Side-chain changes in a minibinder against RsfS

The target is ribosomal silencing factor RsfS from Tissierellia.

Target sequence: MANLQEQIQAITQACQDKKASDIDVLPVGKMTSLTEYFVLASGNSTAQVDAIADAVIEKMEDLGIEPSHRQGQREARWIVLDFGDVIVHIFHREERDYYGLERLWKKDREEDHEED

Starting binder: SGLLDGLLLARSPDEVAREGKRVADELKKGASPEIRKFVEPFEKPVEGAVEHLRKIEDPERRAQDVRAHAILLATAAAMIALN

The predicted pose of the binder on its target:
Amino acid sequence: MANLQEQIQAITQACQDKKASDIDVLPVGKMTSLTEYFVLASGNSTAQVDAIADAVIEKMEDLGIEPSHRQGQREARWIVLDFGDVIVHIFHREERDYYGLERLWKKDREEDHEED
Amino acid sequence: SGLLDGLLLARSPDEVAREGKRVADELKKGASPEIRKFVEPFEKPVEGAVEHLRKIEDPERRAQDVRAHAILLATAAAMIALN
Repeated sequence: MANLQEQIQAITQACQDKKASDIDVLPVGKMTSLTEYFVLASGNSTAQVDAIADAVIEKMEDLGIEPSHRQGQREARWIVLDFGDVIVHIFHREERDYYGLERLWKKDREEDHEED
Repeated sequence: SGLLDGLLLARSPDEVAREGKRVADELKKGASPEIRKFVEPFEKPVEGAVEHLRKIEDPERRAQDVRAHAILLATAAAMIALN
């Protein structure tokens, strides 16, 4: 069984292969008992969102891990893939902007590195 | 230690409203002034999601959207908490 770091690596690589933007890995195991990580990625079109989701599923299948659920594929503006220990969110960029998620997570772009 | 569980388990717009407010209140406890600036904007997405979810007439579509929005709000809360 692939460990969590191997799973995260596979997921982020799949997102990168499909040119996803805003790839974020959130360790949430101390905030909930229901999962260990959220992974977020964004696409600029519904076609790209579908492609990112398919790539993530394929890479995880290579590790012997199938999603227990795929939510939101019909809408293609937001897809949730539940792998148990990791939940992957793939957003159309406009959906991600609606909730202001980028402003909540801009770790170093507004706080640390721009002060150099 | 169960900050996000209620949201992740929400099954109705009313549960999203209740759990979203609880999470916002928890995020404010002990938060620095800088973190508090992110919690206030989180409350608007909670209200907006609940209003949207209540307008959905089809119960099956509403249930699907409740789950999706609850997870999204839990993700937003996680982002704030990890700042």

All structures and binding effects here are predictions from computer-built interfaces, not measurements.

The first candidate makes Pro41→Glu in binder helix 3, where the proline has no consistent target contact. The change seems favorable to predicted binding, so this becomes the template, the best design so far on which further changes are built. Glu41 only grazes target Arg103 and Leu104, while binder Glu34 and Asn83 pick up target Lys106. The benefit may come from removing a proline from a helix.

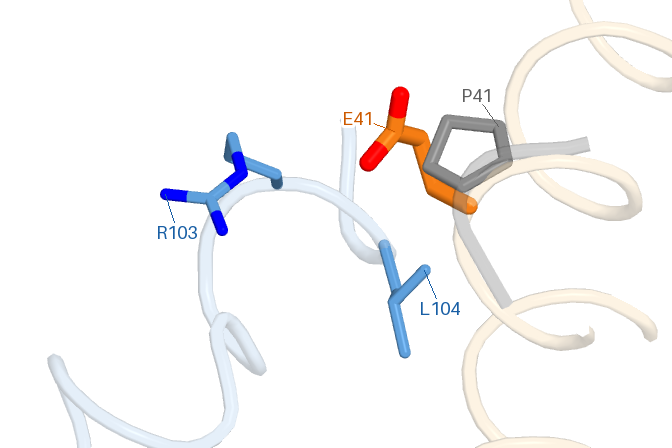
Pro41→Glu near target Arg103 and Leu104, with the old side chain gray, the new one orange and target residues blue. Only one of the repeated predictions is pictured each time, with dashes for its possible hydrogen bonds; only those that persist from model to model count as bonds in the text.

Ala76→Lys replaces a helix 4 alanine that brushes target Leu101 and Leu104. Predicted affinity comes out about even with the template, which stays. The lysine hydrogen-bonds to the backbone of target Tyr99 and Gly100 and rests on Leu101, but the contacts with target Lys106 disappear, perhaps cancelling the gain.

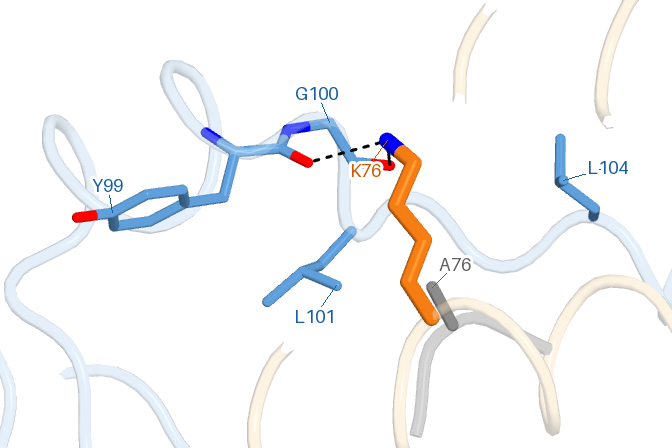
Ala76→Lys with target Tyr99, Gly100, Leu101 and Leu104.

Leu82→Trp enlarges a helix 4 residue nestled against target Leu26, Pro27, Met31 and Trp105. Modelled binding goes down sharply. The tryptophan only skims target Pro27, Met31 and Asp116, suggesting that its ring is too bulky for the hydrophobic patch that leucine fits.

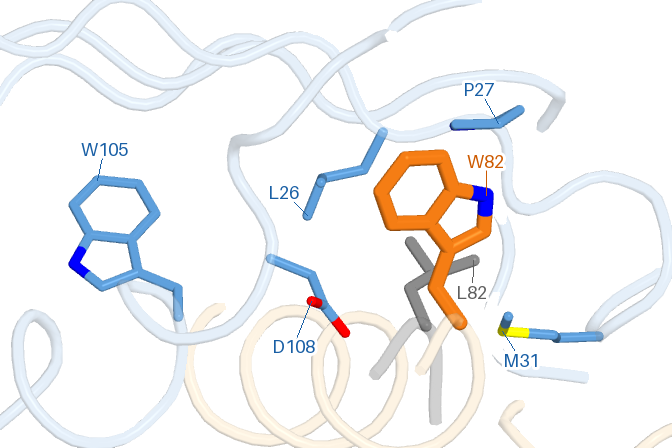
Leu82→Trp with target Leu26, Pro27, Met31 and Trp105.

The next candidate pairs Ser1→Gln with Arg67→Leu. The N-terminal serine grazes target Lys30, while the helix 4 arginine lies against target His69 and forms a salt bridge with Asp82. Together the changes appear unfavorable to predicted binding. Gln1 brushes target Lys30 and Met31, and Leu67 only brushes Gln71. Lost packing on target His69 may matter, though neither change is isolated.

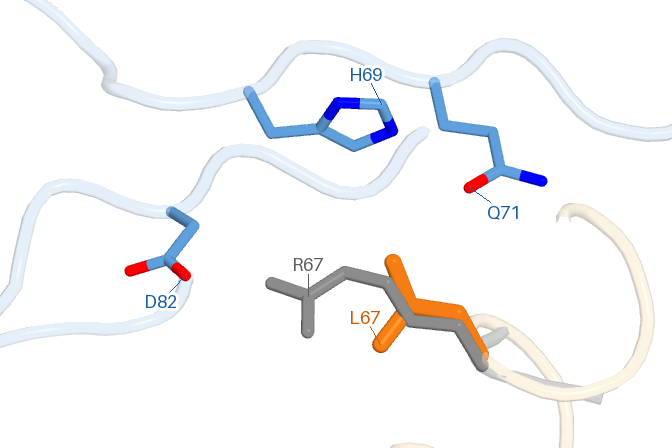
Arg67→Leu with target His69, Gln71 and Asp82.

Gly2→Asn comes with Met79→Ala. The loop glycine lightly touches target Met31, and the helix 4 methionine sits against target Leu26, Leu101 and Trp105. Computed affinity falls behind the template. The binder shifts, with Asn2 meeting target Thr32 and Ala79 keeping only Trp105. Alanine probably leaves hydrophobic space unfilled, although the two effects are not separated.

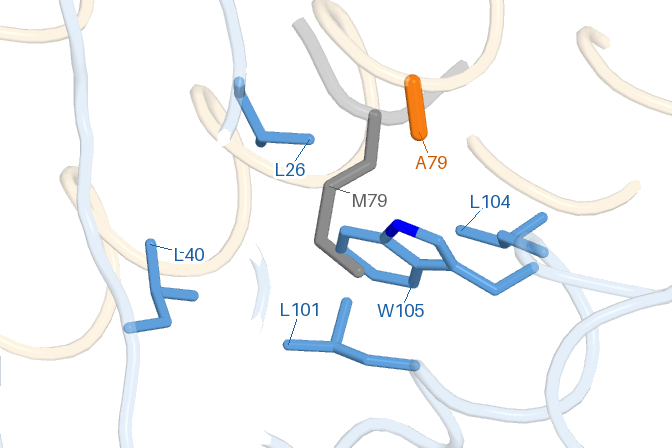
Met79→Ala with target Leu26, Leu40, Leu101, Leu104 and Trp105.

Asn83→Leu alters the binder's C-terminal residue, which hydrogen-bonds to the backbone of target Leu104 and Lys106. Predicted binding goes down. Leucine makes only glancing contact with target Leu104 and Asp108. Its side chain cannot hydrogen-bond, which may loosen this end of the binder.

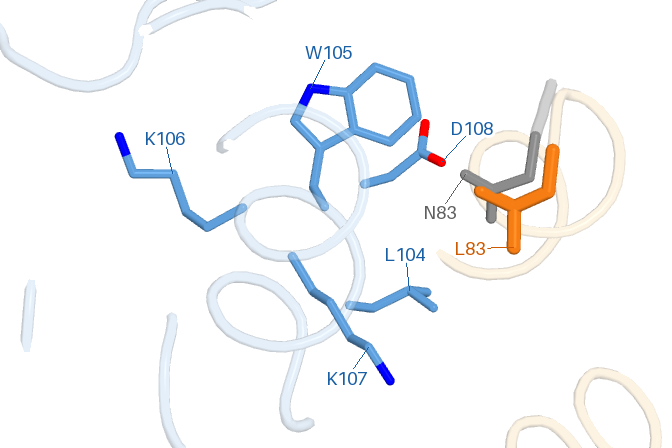
Asn83→Leu with target Leu104, Lys106 and Asp108.

Ala68→Tyr and Leu82→Lys both fall in helix 4. The alanine contacts target Gln73 and Trp78, and the leucine covers the patch around target Leu26. The pair looks strongly unfavorable to modelled binding. The binder repositions, Tyr68 lies against target Phe91 and Arg96, and Lys82 finds no lasting partner. A bulky ring at 68, a charge facing a hydrophobic patch at 82, or both could be responsible.

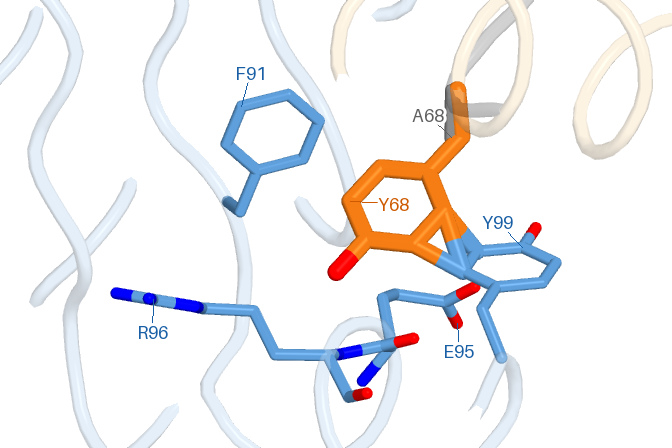
Ala68→Tyr, with the old binder laid onto the new pose, near target Phe91, Glu95, Arg96 and Tyr99.

Phe38→Lys changes a residue in binder helix 3 that leans on target Arg103, Leu104 and Lys106. Predicted affinity comes out ahead, and Lys38 joins Glu41 in the template. The lysine keeps only target Leu104, which binder Met79 now also reaches. The contacts do not clearly explain the gain.

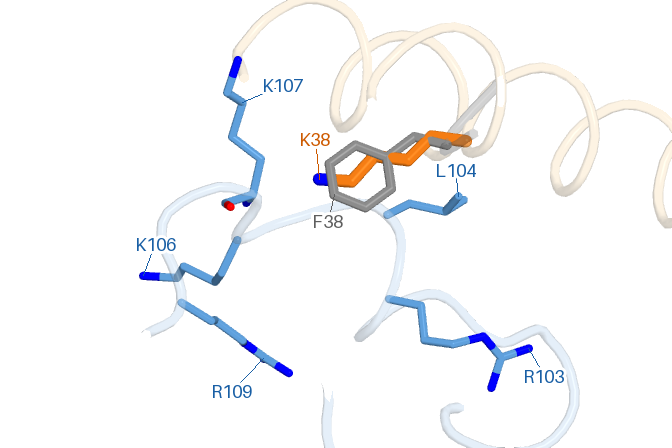
Binder Phe38→Lys with target Arg103, Leu104 and Lys106.

Arg67→Ser is combined with Asn83→Gln. The arginine engages target His69 and Asp82, and the asparagine bonds to the backbone of target Leu104. Computed binding drops. Ser67 hydrogen-bonds to target Gln71 instead, and Gln83 merely grazes Asp108. Either the lost His69 packing or the lost backbone bond could account for the decline.

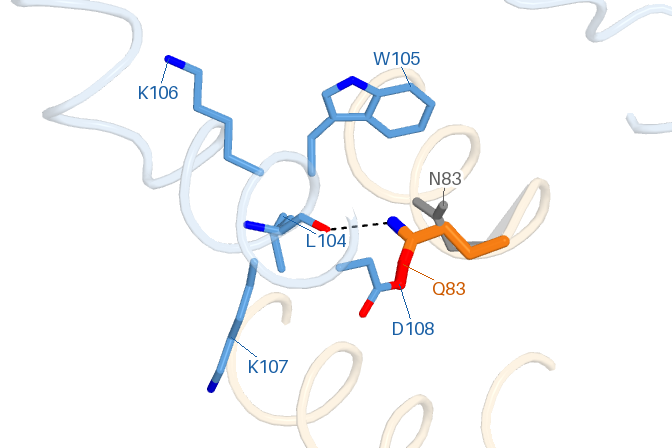
Asn83→Gln with target Leu104, Lys106 and Asp108.

Asp65→Ala trims a helix 4 side chain that hydrogen-bonds to target Gln73. In the template, this seems unfavorable to predicted binding. Alanine makes no stable target contact, and binder Met79 and Leu82 each lose some packing. The position may prefer a polar or acidic group.

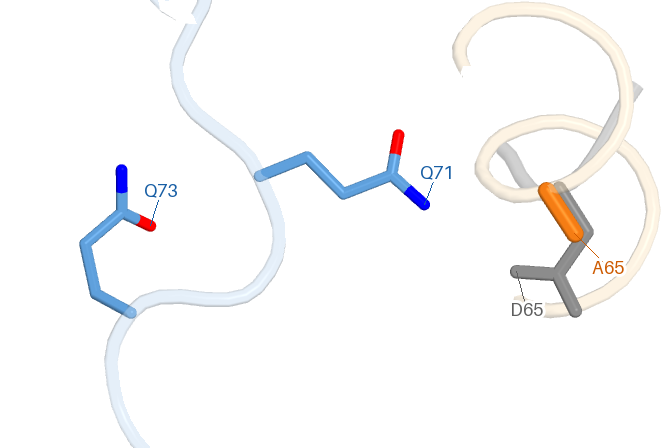
Asp65→Ala with target Gln71 and Gln73.

Asp65→Glu lengthens that same partner of target Gln73 by one carbon. Modelled affinity comes out ahead of the template, and the change is kept. Glu65 only brushes target Gln71, so the Gln73 bond is apparently dispensable. Glutamate retains the charge and generally suits helices better than aspartate, which may explain a gain that the contacts do not.

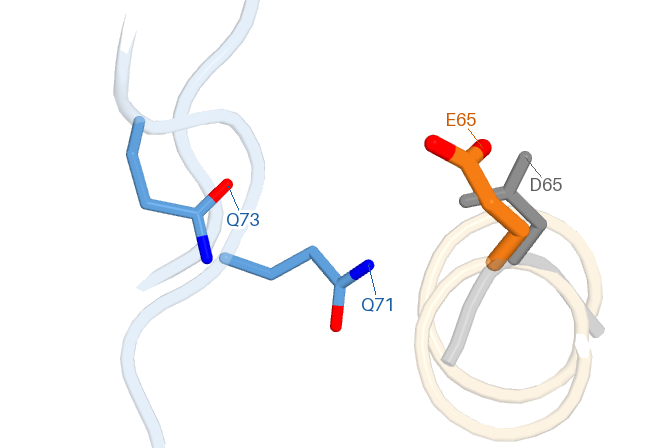
Asp65→Glu with target Gln71 and Gln73.

Met79→Leu and Ile80→Phe change neighbors in helix 4. The methionine now reaches target Leu26, Leu40, Leu101, Leu104 and Trp105, and the isoleucine rests on Leu104. Predicted binding falls steeply. Phe80 still meets target Leu104, but Leu79 retains only Leu26 and Trp105. Branched leucine probably lacks methionine's flexible reach, though the phenylalanine may share the blame.

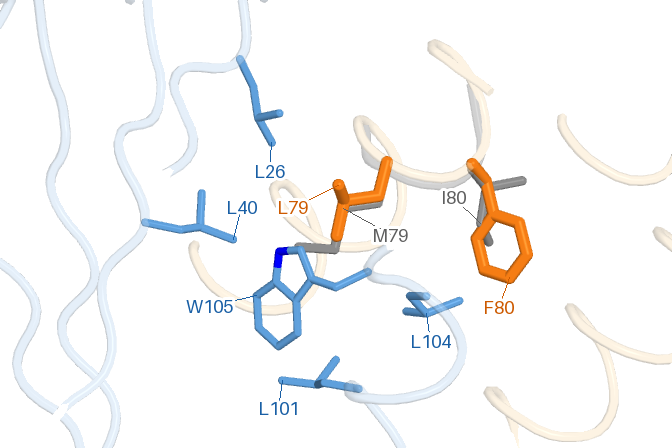
Met79→Leu and Ile80→Phe with target Leu26, Leu40, Leu101, Leu104 and Trp105.

Leu72→Trp sits midway along helix 4, where leucine fits among target Trp78, Phe91, Tyr99 and Leu101. The change appears highly unfavorable to computed binding. The tryptophan loses target Trp78 and extends to Glu95 and Arg96, while binder Arg67 loses its salt bridge. The larger ring likely disturbs how the helix seats.

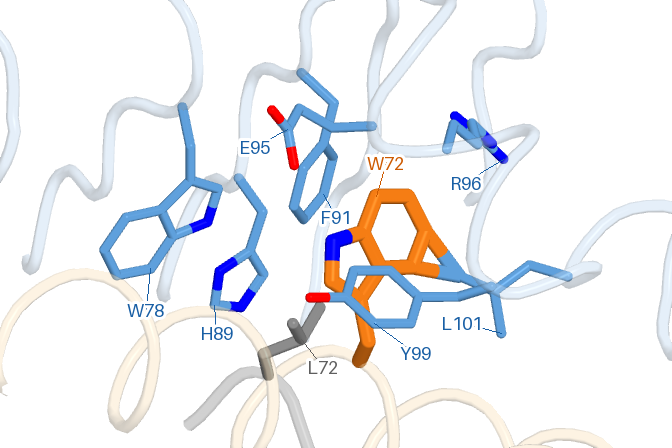
Leu72→Trp with target Trp78, Phe91, Glu95, Arg96, Tyr99 and Leu101.

Glu41→Trp replaces a glutamate that, in the current template, forms a salt bridge with target Arg103. Predicted affinity comes out roughly level, so Glu41 stays. Tryptophan only skims target Leu104. The salt bridge thus seems to add little, consistent with the earlier gain coming from removal of the proline.

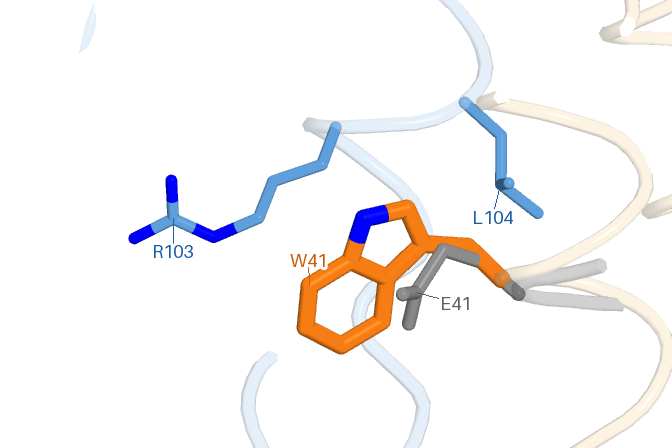
Glu41→Trp with target Arg103 and Leu104.

Ala74→Leu alters a helix 4 alanine lying against the target's Phe38. Modelled binding goes down by a wide margin. Leucine touches target Thr32 as well as Phe38, but binder Leu4 and Leu8 lose their packing on Thr32, and binder Asp5 its packing on Leu34. The added bulk probably crowds helix 1 away from this target loop.

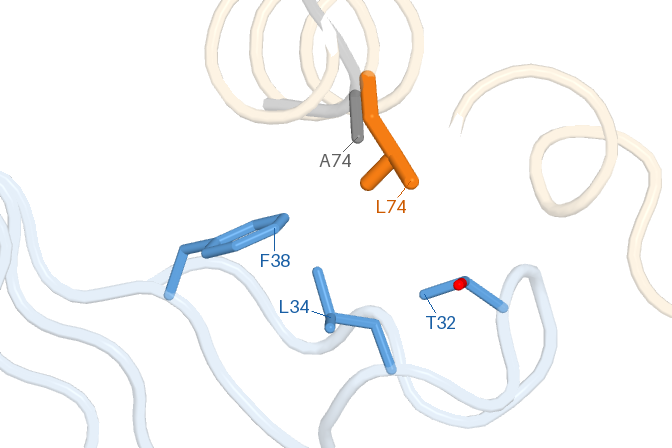
Ala74→Leu with target Thr32, Leu34 and Phe38.

Gly2→Asn is now paired with Ala68→Arg. The glycine grazes target Met31, and the alanine rests on target Trp78. The pair seems favorable to predicted binding, and both changes enter the template. Asn2 still only grazes Met31, whereas Arg68 lies along target Gln71, Trp78 and Val80 and hydrogen-bonds to the Trp78 backbone. Binder Glu65 also gains a bond to target Gln71. The contacts suggest that the long, polar-tipped arginine helps, but it is not tested alone.

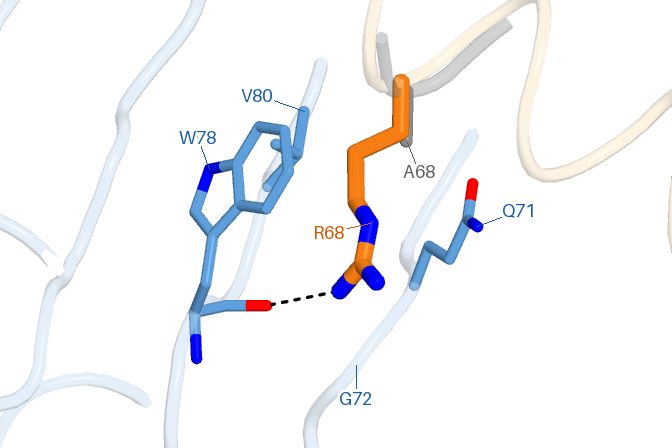
Ala68→Arg with target Gln71, Gly72, Trp78 and Val80.

Arg67→Met replaces the arginine that packs against and hydrogen-bonds to target His69 and pairs with Asp82. Computed affinity comes out about even, and the template keeps Arg67. Methionine preserves just the His69 packing, so a long side chain lying there may matter more than the charge.

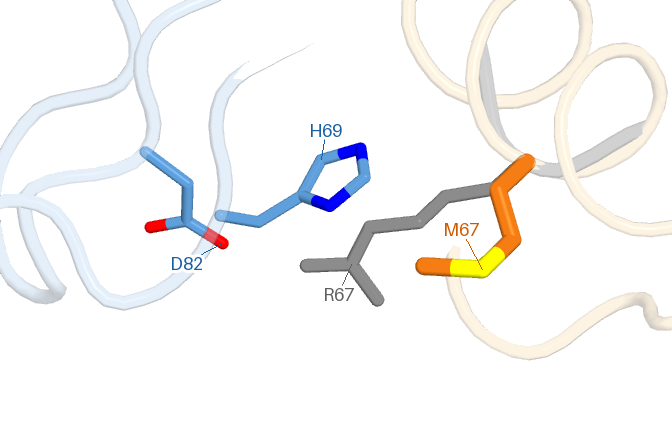
Arg67→Met with target His69 and Asp82.

Arg68→Phe exchanges the side chain that runs along target Gln71, Trp78 and Val80. Predicted binding drops heavily. Phenylalanine contacts target Trp78 and Phe91 but gives up the backbone hydrogen bond, and binder Gln64 loses its bond to target Gln71. A rigid ring seems poorly suited here, in keeping with the Tyr68 candidate.

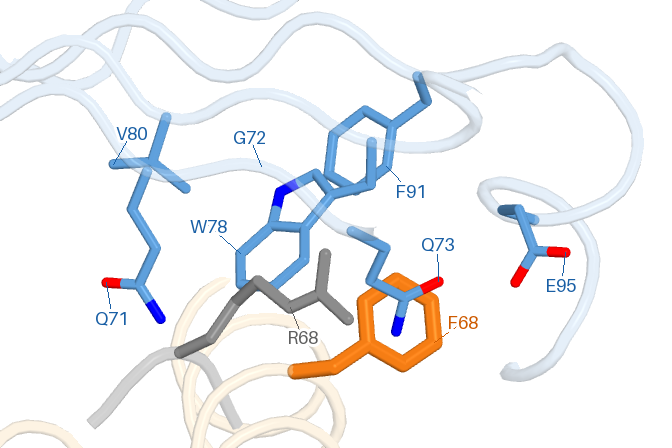
Arg68→Phe with target Gln71, Trp78, Val80 and Phe91.

The best design overall carries Gly2→Asn, Phe38→Lys, Pro41→Glu, Asp65→Glu and Ala68→Arg. It is predicted to bind far better than the start, and its interface is modelled with confidence.

Final binder: SNLLDGLLLARSPDEVAREGKRVADELKKGASPEIRKKVEEFEKPVEGAVEHLRKIEDPERRAQEVRRHAILLATAAAMIALN

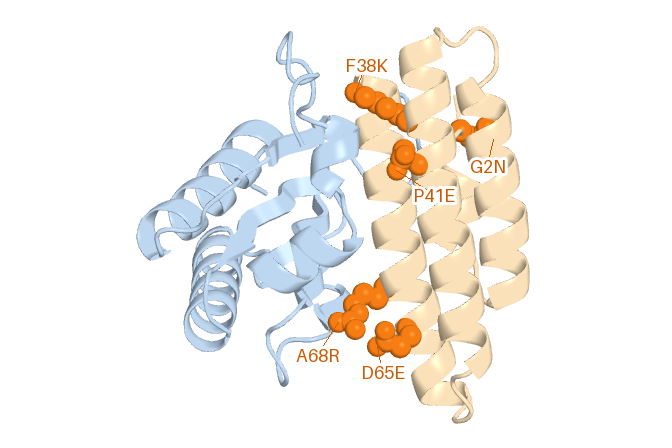
The final complex, with the target pale blue, the binder pale orange and side chains that differ from the start as orange spheres.

Against this target, the predictions favor a helix 4 with closely fitted hydrophobic side chains: leucine at 72 among the target's aromatic rings, a small alanine at 74 against target Phe38, flexible methionine at 79 in the target's leucine cluster, and leucine at 82 beside target Leu26 and Trp105. Binder Thr75 hydrogen-bonds to target His89, and binder Leu4, Asp5 and Leu8 hold the target loop from Met31 to Leu34, though no candidate varies these.

Around that core, the predictions favor a binder with glutamate at 65, a long side chain at 67, arginine at 68, asparagine at 83, lysine over phenylalanine at 38, and a replacement for proline at 41. They argue against aromatic bulk at 68, 72 and 82 and against enlarging 74, and less certainly against a charge at 82 or a shorter side chain at 79.